# Nanobody substitutions against a DUF2493 domain-containing protein

Target, a DUF2493 domain-containing protein from Hyphomicrobiales: MRVLVCGGREYANRKRLRSALSDMHKEAPISVVIAGGAPGADRLAEEWARHYGVPAIRMEANWTRYGKKAGPIRNQWMIDLCSPEVVVAFPGGFGTTDMIRRARSANIKVIEVDGWRS

Starting nanobody, numbered sequentially along the chain: DVQLVESGGGSVQAGGSLRLSCAASGRTFIQYAMAWFRQAPGKEREFVVAIQIETGRPSYADSVKGRFTISVDNAKDTVYLQMNSLKPEDTAVYYCAALPTYGGGWYLRLYWGLGTQVTVSS

The predicted pose of the binder on its target:
């Protein structure tokens, strides 16, 4: 199962992220983790992948070339190049909202993890 | 480190055809995916097509479906883009991109070629 992880740059709940990915991994093995390389949720997803021996794709935004459009452009490229089967979204801002919207427009399943706000 | 070498660019009249090629070289052993992007002057770089190497499954941008065809050589590190029914709107620098797999790396990064110019005149 190809899993794209997104969430806020300030997202720090390692326990919640690890349990979510580990539960998914038990149900259906995760073959690759796709993330944007940002601090927060993206980096925690890479840490999970490294710990479990799962490959990770880091799709960095080119802020120098694209400025404020870099995040949305990179989000679309994650869909186009990496063909995620599911998006796991942790609490985040505009970048996470943009990723969710693009995934749903592409008919990709989105799982929104909301445990930290409750 | 991955080096991507594009070739096959040039000038053609509208309705014509071109075939681009992209070879990956260097220390790369296996590609996860390879892709073509393009960038017209004053525009953002846009996705054209990708292919997942393991499955051979292509994914095309809507603007090129039915006109462009991606294929992979048996070497798996070379992809081709057959461009038919070319339009002036297809004028751009075409970039090859790859997600190579490293034996020792923890994550895959997108690598870019230097690009090849395609010019389609009316």
């Amino acid at each position: 199962m190809r899993v794209l992880v997104c969430g806020g740059r300030e997202y720090a709940n390692r326990k919640r992220l690890r349990s979510a990915l580990s539960d998914m991994h038990k149900e259906a093995p995760i073959s690759v983790v796709i993330a944007g390389g940002a601090p927060g949720a993206d980096r925690l997803a890479e840490e999970w992948a490294r710990h479990y021996g799962v490959p990770a794709i880091r799709m960095e935004a080119n802020w120098t070339r694209y400025g404020k459009k870099a995040g949305p452009i990179r989000n679309q490229w994650m869909i186009d190049l990496c063909s995620p089967e599911v998006v796991v979204a942790f609490p985040g801002g505009f970048g996470t909202t943009d990723m969710i919207r693009r995934a749903r427009s592409a008919n990709i399943k989105v799982i929104e993890v909301d445990g930290w706000r409750s | 480190d991955v080096q991507l070498v594009e070739s096959g660019g040039g000038s053609v009249q509208a309705g014509g055809s071109l075939r681009l090629s992209c070879a990956a070289s260097g220390r790369t052993f296996i590609q996860y995916a390879m892709a073509w992007f393009r960038q017209a002057p004053g525009k953002e770089r846009e996705f054209v097509v990708a292919i997942q190497i393991e499955t051979g499954r292509p994914s095309y941008a809507d603007s090129v479906k039915g006109r462009f065809t991606i294929s992979v050589d048996n070497a798996k590190d070379t992809v081709y883009l057959q461009m038919n029914s070319l339009k002036p709107e297809d004028t751009a620098v075409y970039y090859c991109a790859a997600l190579p797999t490293y034996g020792g790396g923890w994550y895959l990064r997108l690598y870019w070629g230097l690009g090849t110019q395609v010019t389609v005149s009316s």

All structures and effects on binding described here were computed, and none was measured in a laboratory.

Design 1. Predicted binding after Y32F, Y107L and L108Y improved greatly over the start. In CDR1, F32 kept the tyrosine's contact with target I57 and added R2, V32 and C82, a largely nonpolar patch that may suit a ring without a hydroxyl. In CDR3, L107 additionally reached target E46. Y108 moved its side-chain contact from target I57 to P55 while retaining backbone hydrogen bonds to the strand residues A56 and R58. This became the running best.

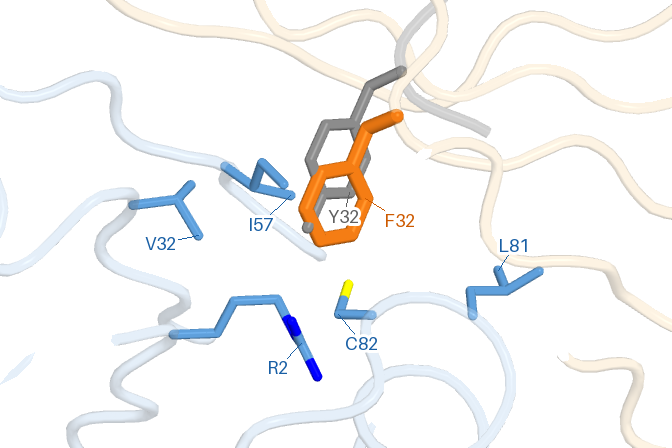
Y32F beside target R2, V32, I57 and C82, with old side chains gray, new ones orange and target residues blue. Each close-up shows one of several predicted models, with close polar atoms joined by dashes; only those that persist from model to model count as bonds in the text.

Design 2. The A35L and L110M changes were predicted to hurt binding badly, leaving no reliable placement on the target. Binder A35 had grazed target L81 and L110 had rested against it, so crowding there was a possible cause.

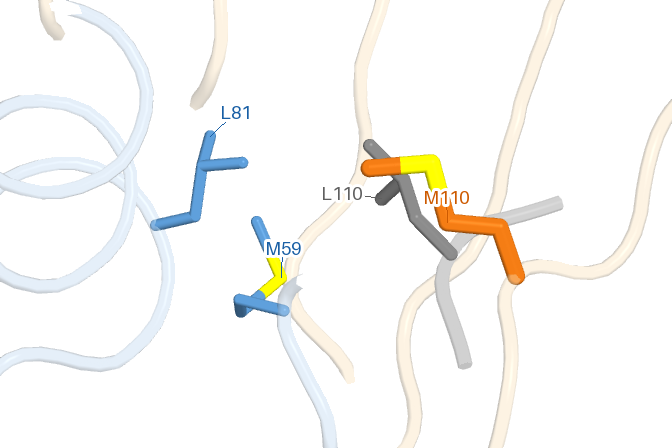
L110M with target M59 and L81.

Design 3. Within the binder, F32M, W106F and Y108H sharply decreased predicted affinity, and the binding mode became uncertain. The substitutions replaced the ring against target V32 and I57, shrank the one spanning E46, R50 and A56, and made the one against P55 more polar. Any of these could have weakened packing.

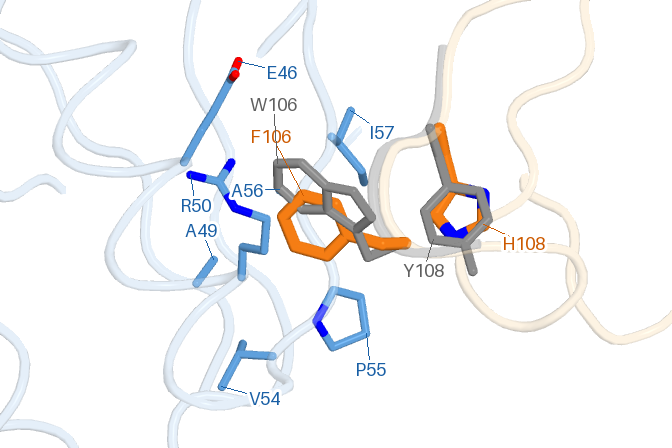
W106F and Y108H near target E46, R50, P55 and A56.

Design 4. Under A50T and Y108D, the modelled interaction was strongly disfavoured. In CDR2, T50 gained contact with target L81, but D108 lost the tyrosine's contact with P55 and its backbone bonds to A56 and R58. Binder W106 also lost its bond to A56. Aspartate suits strands poorly, which may have loosened the pairing.

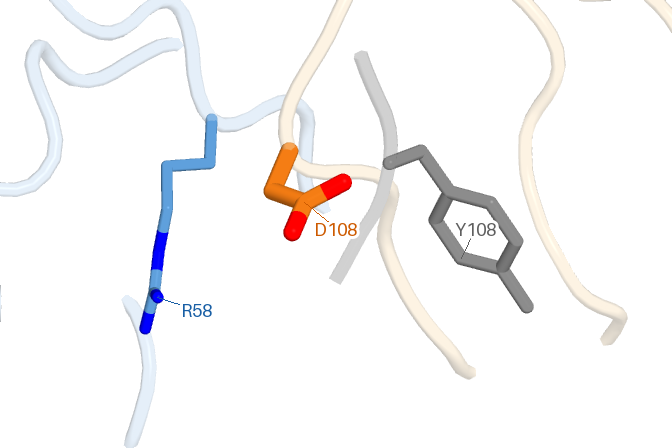
Y108D near target R58, with the old binder laid onto the new pose.

Design 5. With A35V, A50F and L107Y, the complex was expected to be much less stable, and no dependable arrangement emerged. Both binder alanines had lain close to target L81. Since the starting binder had accommodated Y107, their enlargement was the likelier problem.

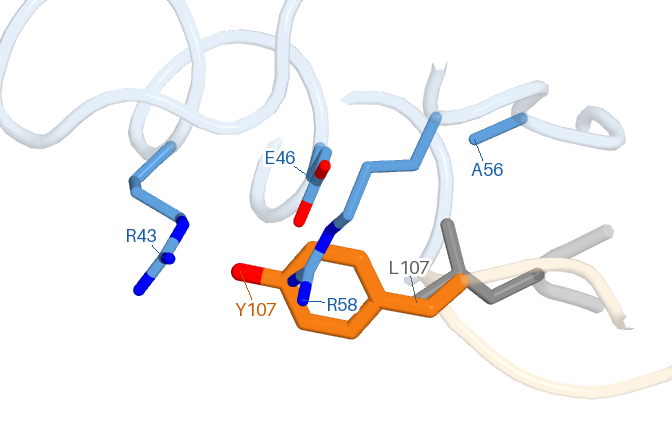
L107Y near target E46, A56 and R58, with the variant laid onto the earlier pose.

Design 6. Carrying F32D, T101S, Y108W and L110F, the modelled complex appeared far less stable than the running best and could not be placed with confidence. D32 put a charge where phenylalanine had met target V32 and I57, S101 removed a methyl near I57, and bulkier side chains replaced those against P55 and L81. Their effects could not be separated.

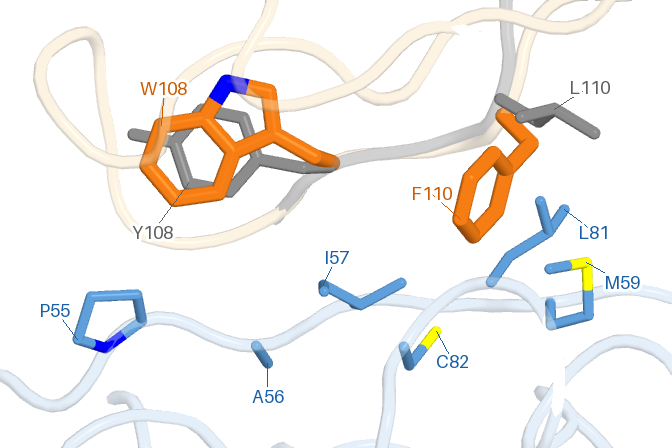
Y108W and L110F near target P55, I57, M59 and L81.

Design 7. Predicted binding after L99M, W106N and Y108V deteriorated greatly. In CDR3, M99 extended beyond target I57 to M59, L81 and C82, and both N106 and V108 kept their backbone bonds. However, the rings' contacts with target E46, R50 and P55 disappeared, suggesting that backbone pairing alone was insufficient.

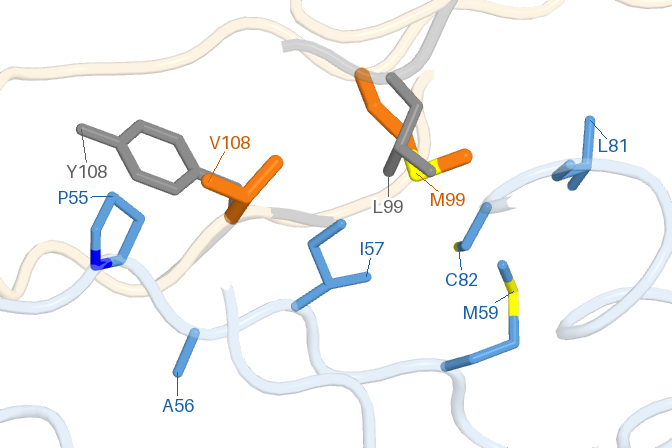
Y108V and L99M near target P55, I57, M59 and L81.

Design 8. The W106R and L107R changes were predicted to help binding. Binder R106 kept the backbone bond to target A56, lay along G53 and P55, and hydrogen-bonded to the G53 backbone. R107 formed a salt bridge with target E46, although it also approached the positively charged R58. The new polar contacts plausibly outweighed that repulsion, and this became the running best.

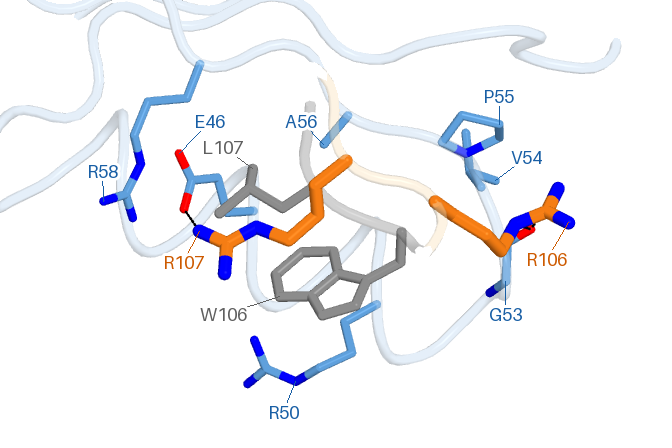
W106R and L107R with target E46, G53, P55, A56 and R58.

Design 9. R107Q, Y108L and R109K greatly decreased the binder's predicted affinity. Q107 traded the salt bridge for hydrogen bonds to target E46 and R58, while L108 and K109 only brushed R58. The backbone pairing at binder 108 was lost, probably at some cost, although leucine had supported it in the starting binder.

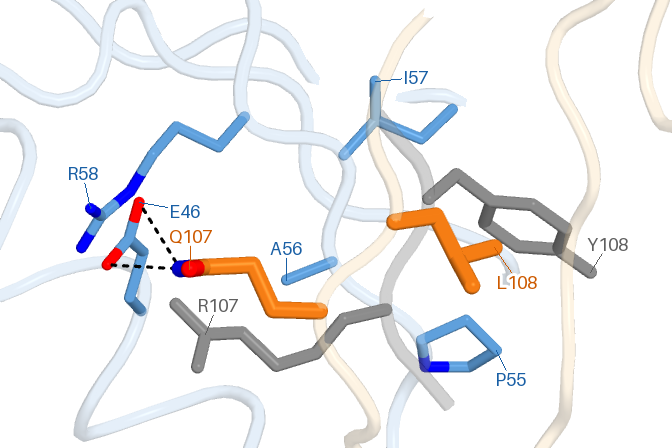
R107Q and Y108L near target E46, A56, I57 and R58.

Design 10. Under R106Y, R107H and Y108F, the interaction was predicted to be strongly disfavoured. Y106 lay against target R50 and A56 but made neither of the arginine's hydrogen bonds. H107 lost the bridge to target E46, and F108 lost the strand pairing. CDR3 seemed to have relaxed its grip along this edge.

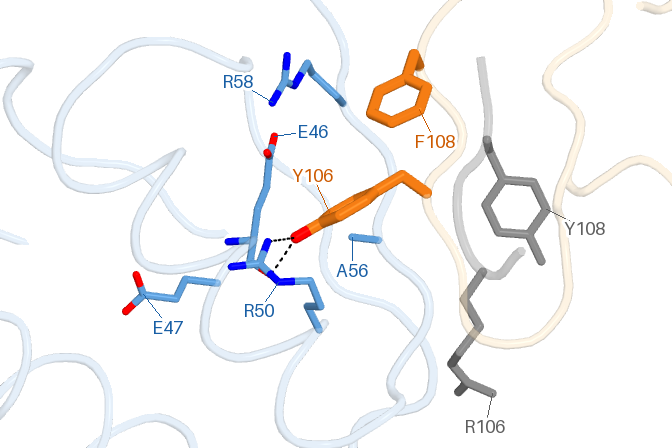
R106Y and Y108F near target E46, R50, A56 and R58, with the old binder laid onto the new pose.

Design 11. With G104D and R106F, the complex was expected to be much less stable. Binder 104 made no persistent target contact as either residue, and F106 lost the arginine's contacts with target G53, P55 and A56. Removing the glycine may also have restricted the loop's shape.

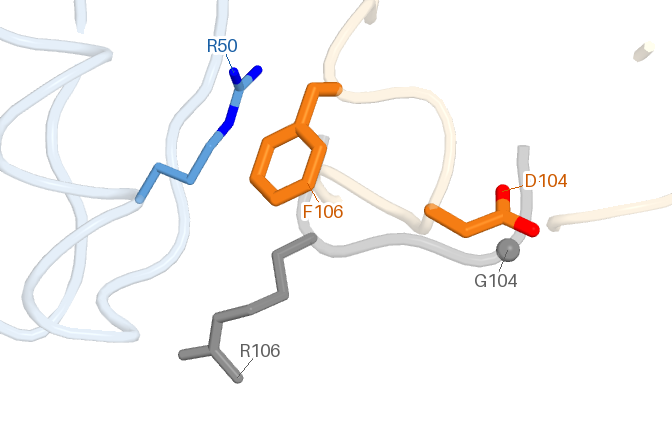
R106F and G104D near target R50, with the old binder laid onto the new pose.

Design 12. Carrying Q52E and Y108F, the modelled complex appeared less stable than the running best. The binder shifted, and E52 in CDR2 lost the glutamine's light contact with target R2, C82 and S83. F108 again failed to pair with the target strand, and binder R106 lost its hydrogen bonds. The contacts did not explain why removing a hydroxyl might matter so much.

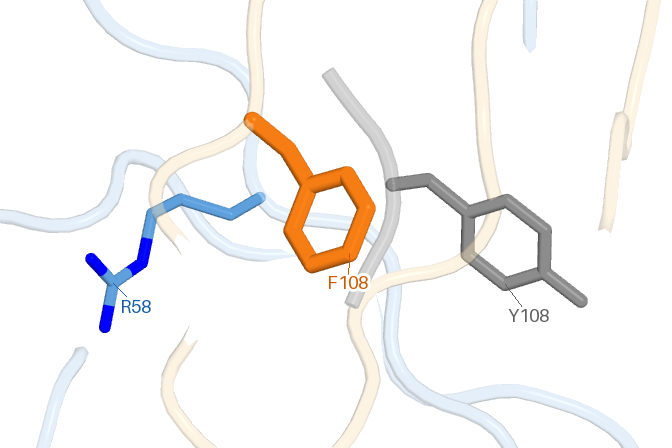
Y108F near target R58, with the old binder laid onto the new pose.

Design 13. Predicted binding after F32L, A50L and Y108L deteriorated greatly, with no trustworthy docking. Two rings that had touched target I57 were removed, and the binder's small A50, beside target D80, was enlarged. Both lost packing and crowding were possible.

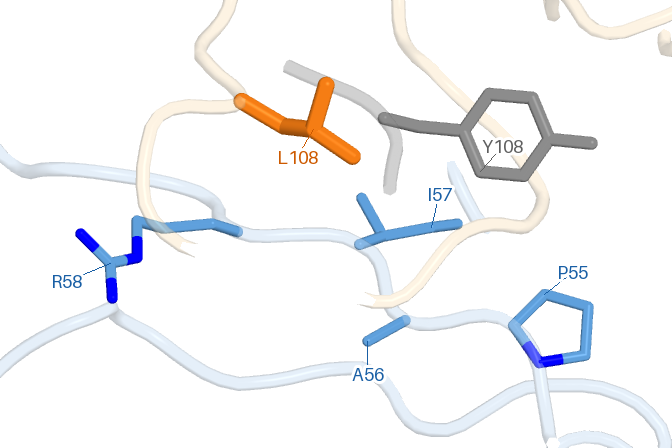
Y108L near target P55, A56, I57 and R58, with the variant laid onto the earlier pose.

Design 14. The F32W, Q52L, R106G and R109K changes were predicted to hurt binding badly. W32 still met target V32 and I57, and L52 reached R2 and C82, but G106 lost steady contact and K109 only skimmed R58. The binder shifted, and even the unchanged Y108 lost its backbone bonds, suggesting that the pairing depended on its surroundings.

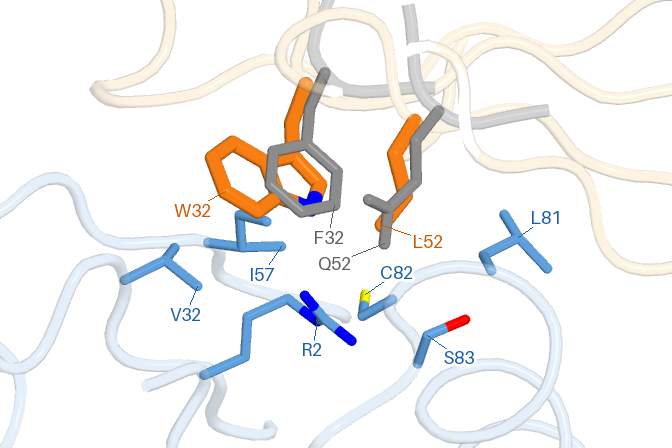
F32W and Q52L near target R2, V32, I57 and C82.

Design 15. Q52L, L99I and R107L increased the binder's predicted affinity. L52 settled against target R2 and S83, while I99 kept I57 but released L81. L107 exchanged the salt bridge for packing against target E46, A56 and R58, which presumably relieved repulsion from R58. Binder G105 took up a backbone bond to target G53 as R106 lost its bond there. This became the running best.

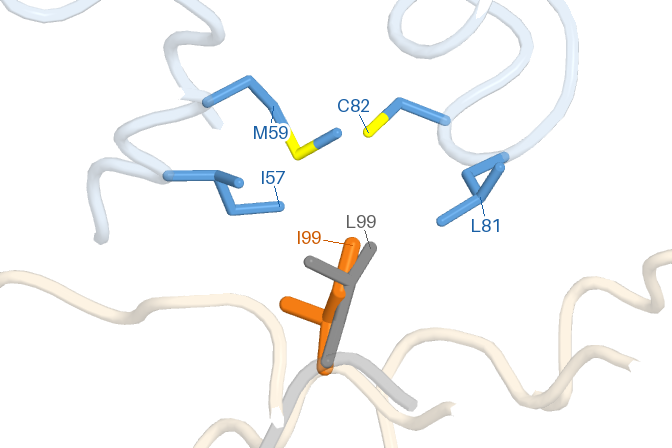
L99I with target I57, M59, L81 and C82.

Design 16. Under I30G, A33T, T101L and R109Q, the modelled interaction was favoured. In CDR1, T33 touched target L81 and hydrogen-bonded to its backbone, whereas position 30 stayed out of steady contact. L101 added nonpolar contact with target V32 and P55. Q109 removed a positive charge beside target R58, at the cost of a salt bridge to E60. Any of these could have contributed, and all were retained.

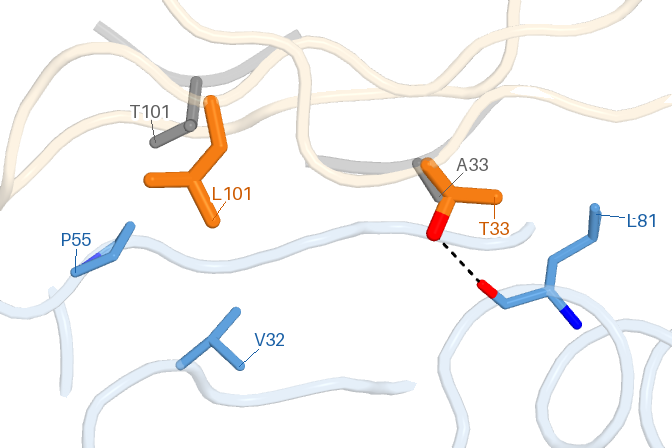
T101L and A33T with target V32, P55 and L81.

Design 16 was the best overall, with a confidently modelled interface and far better predicted binding than the start.

Final sequence: DVQLVESGGGSVQAGGSLRLSCAASGRTFGQFTMAWFRQAPGKEREFVVAILIETGRPSYADSVKGRFTISVDNAKDTVYLQMNSLKPEDTAVYYCAAIPLYGGGRLYQLYWGLGTQVTVSS

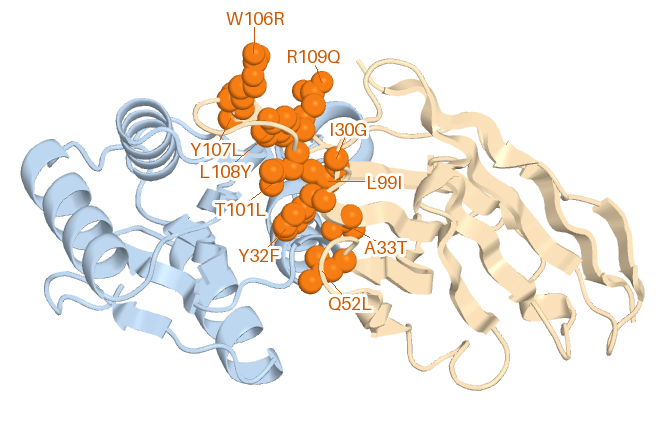
The final complex, with the target pale blue, the binder pale orange and side chains differing from the start as orange spheres.

The predictions favor a binder whose CDR3 backbone, at 105, 106 and 108, pairs with the target between G53 and R58. Tyrosine at 108 and arginine or tryptophan at 106 accompanied every gain. Leucine at 107 suited the space between target E46 and R58, and arginine was also workable.

Alongside that pairing, the predictions favor nonpolar cover for target V32, P55 and I57, supplied by binder F32, I99 and L101, with L52 beside target S83. Target W77 and L81 took nonpolar contact from binder L110 and framework F37, with W112 also covering W77 and T33 bonding to the L81 backbone. Framework E44 provided a salt bridge to target K69.

The predictions argue against enlarging binder A35 or A50, replacing F32 or Y108, and disturbing the strand pairing. Every design changed several residues, so these preferences remain inferences from combinations.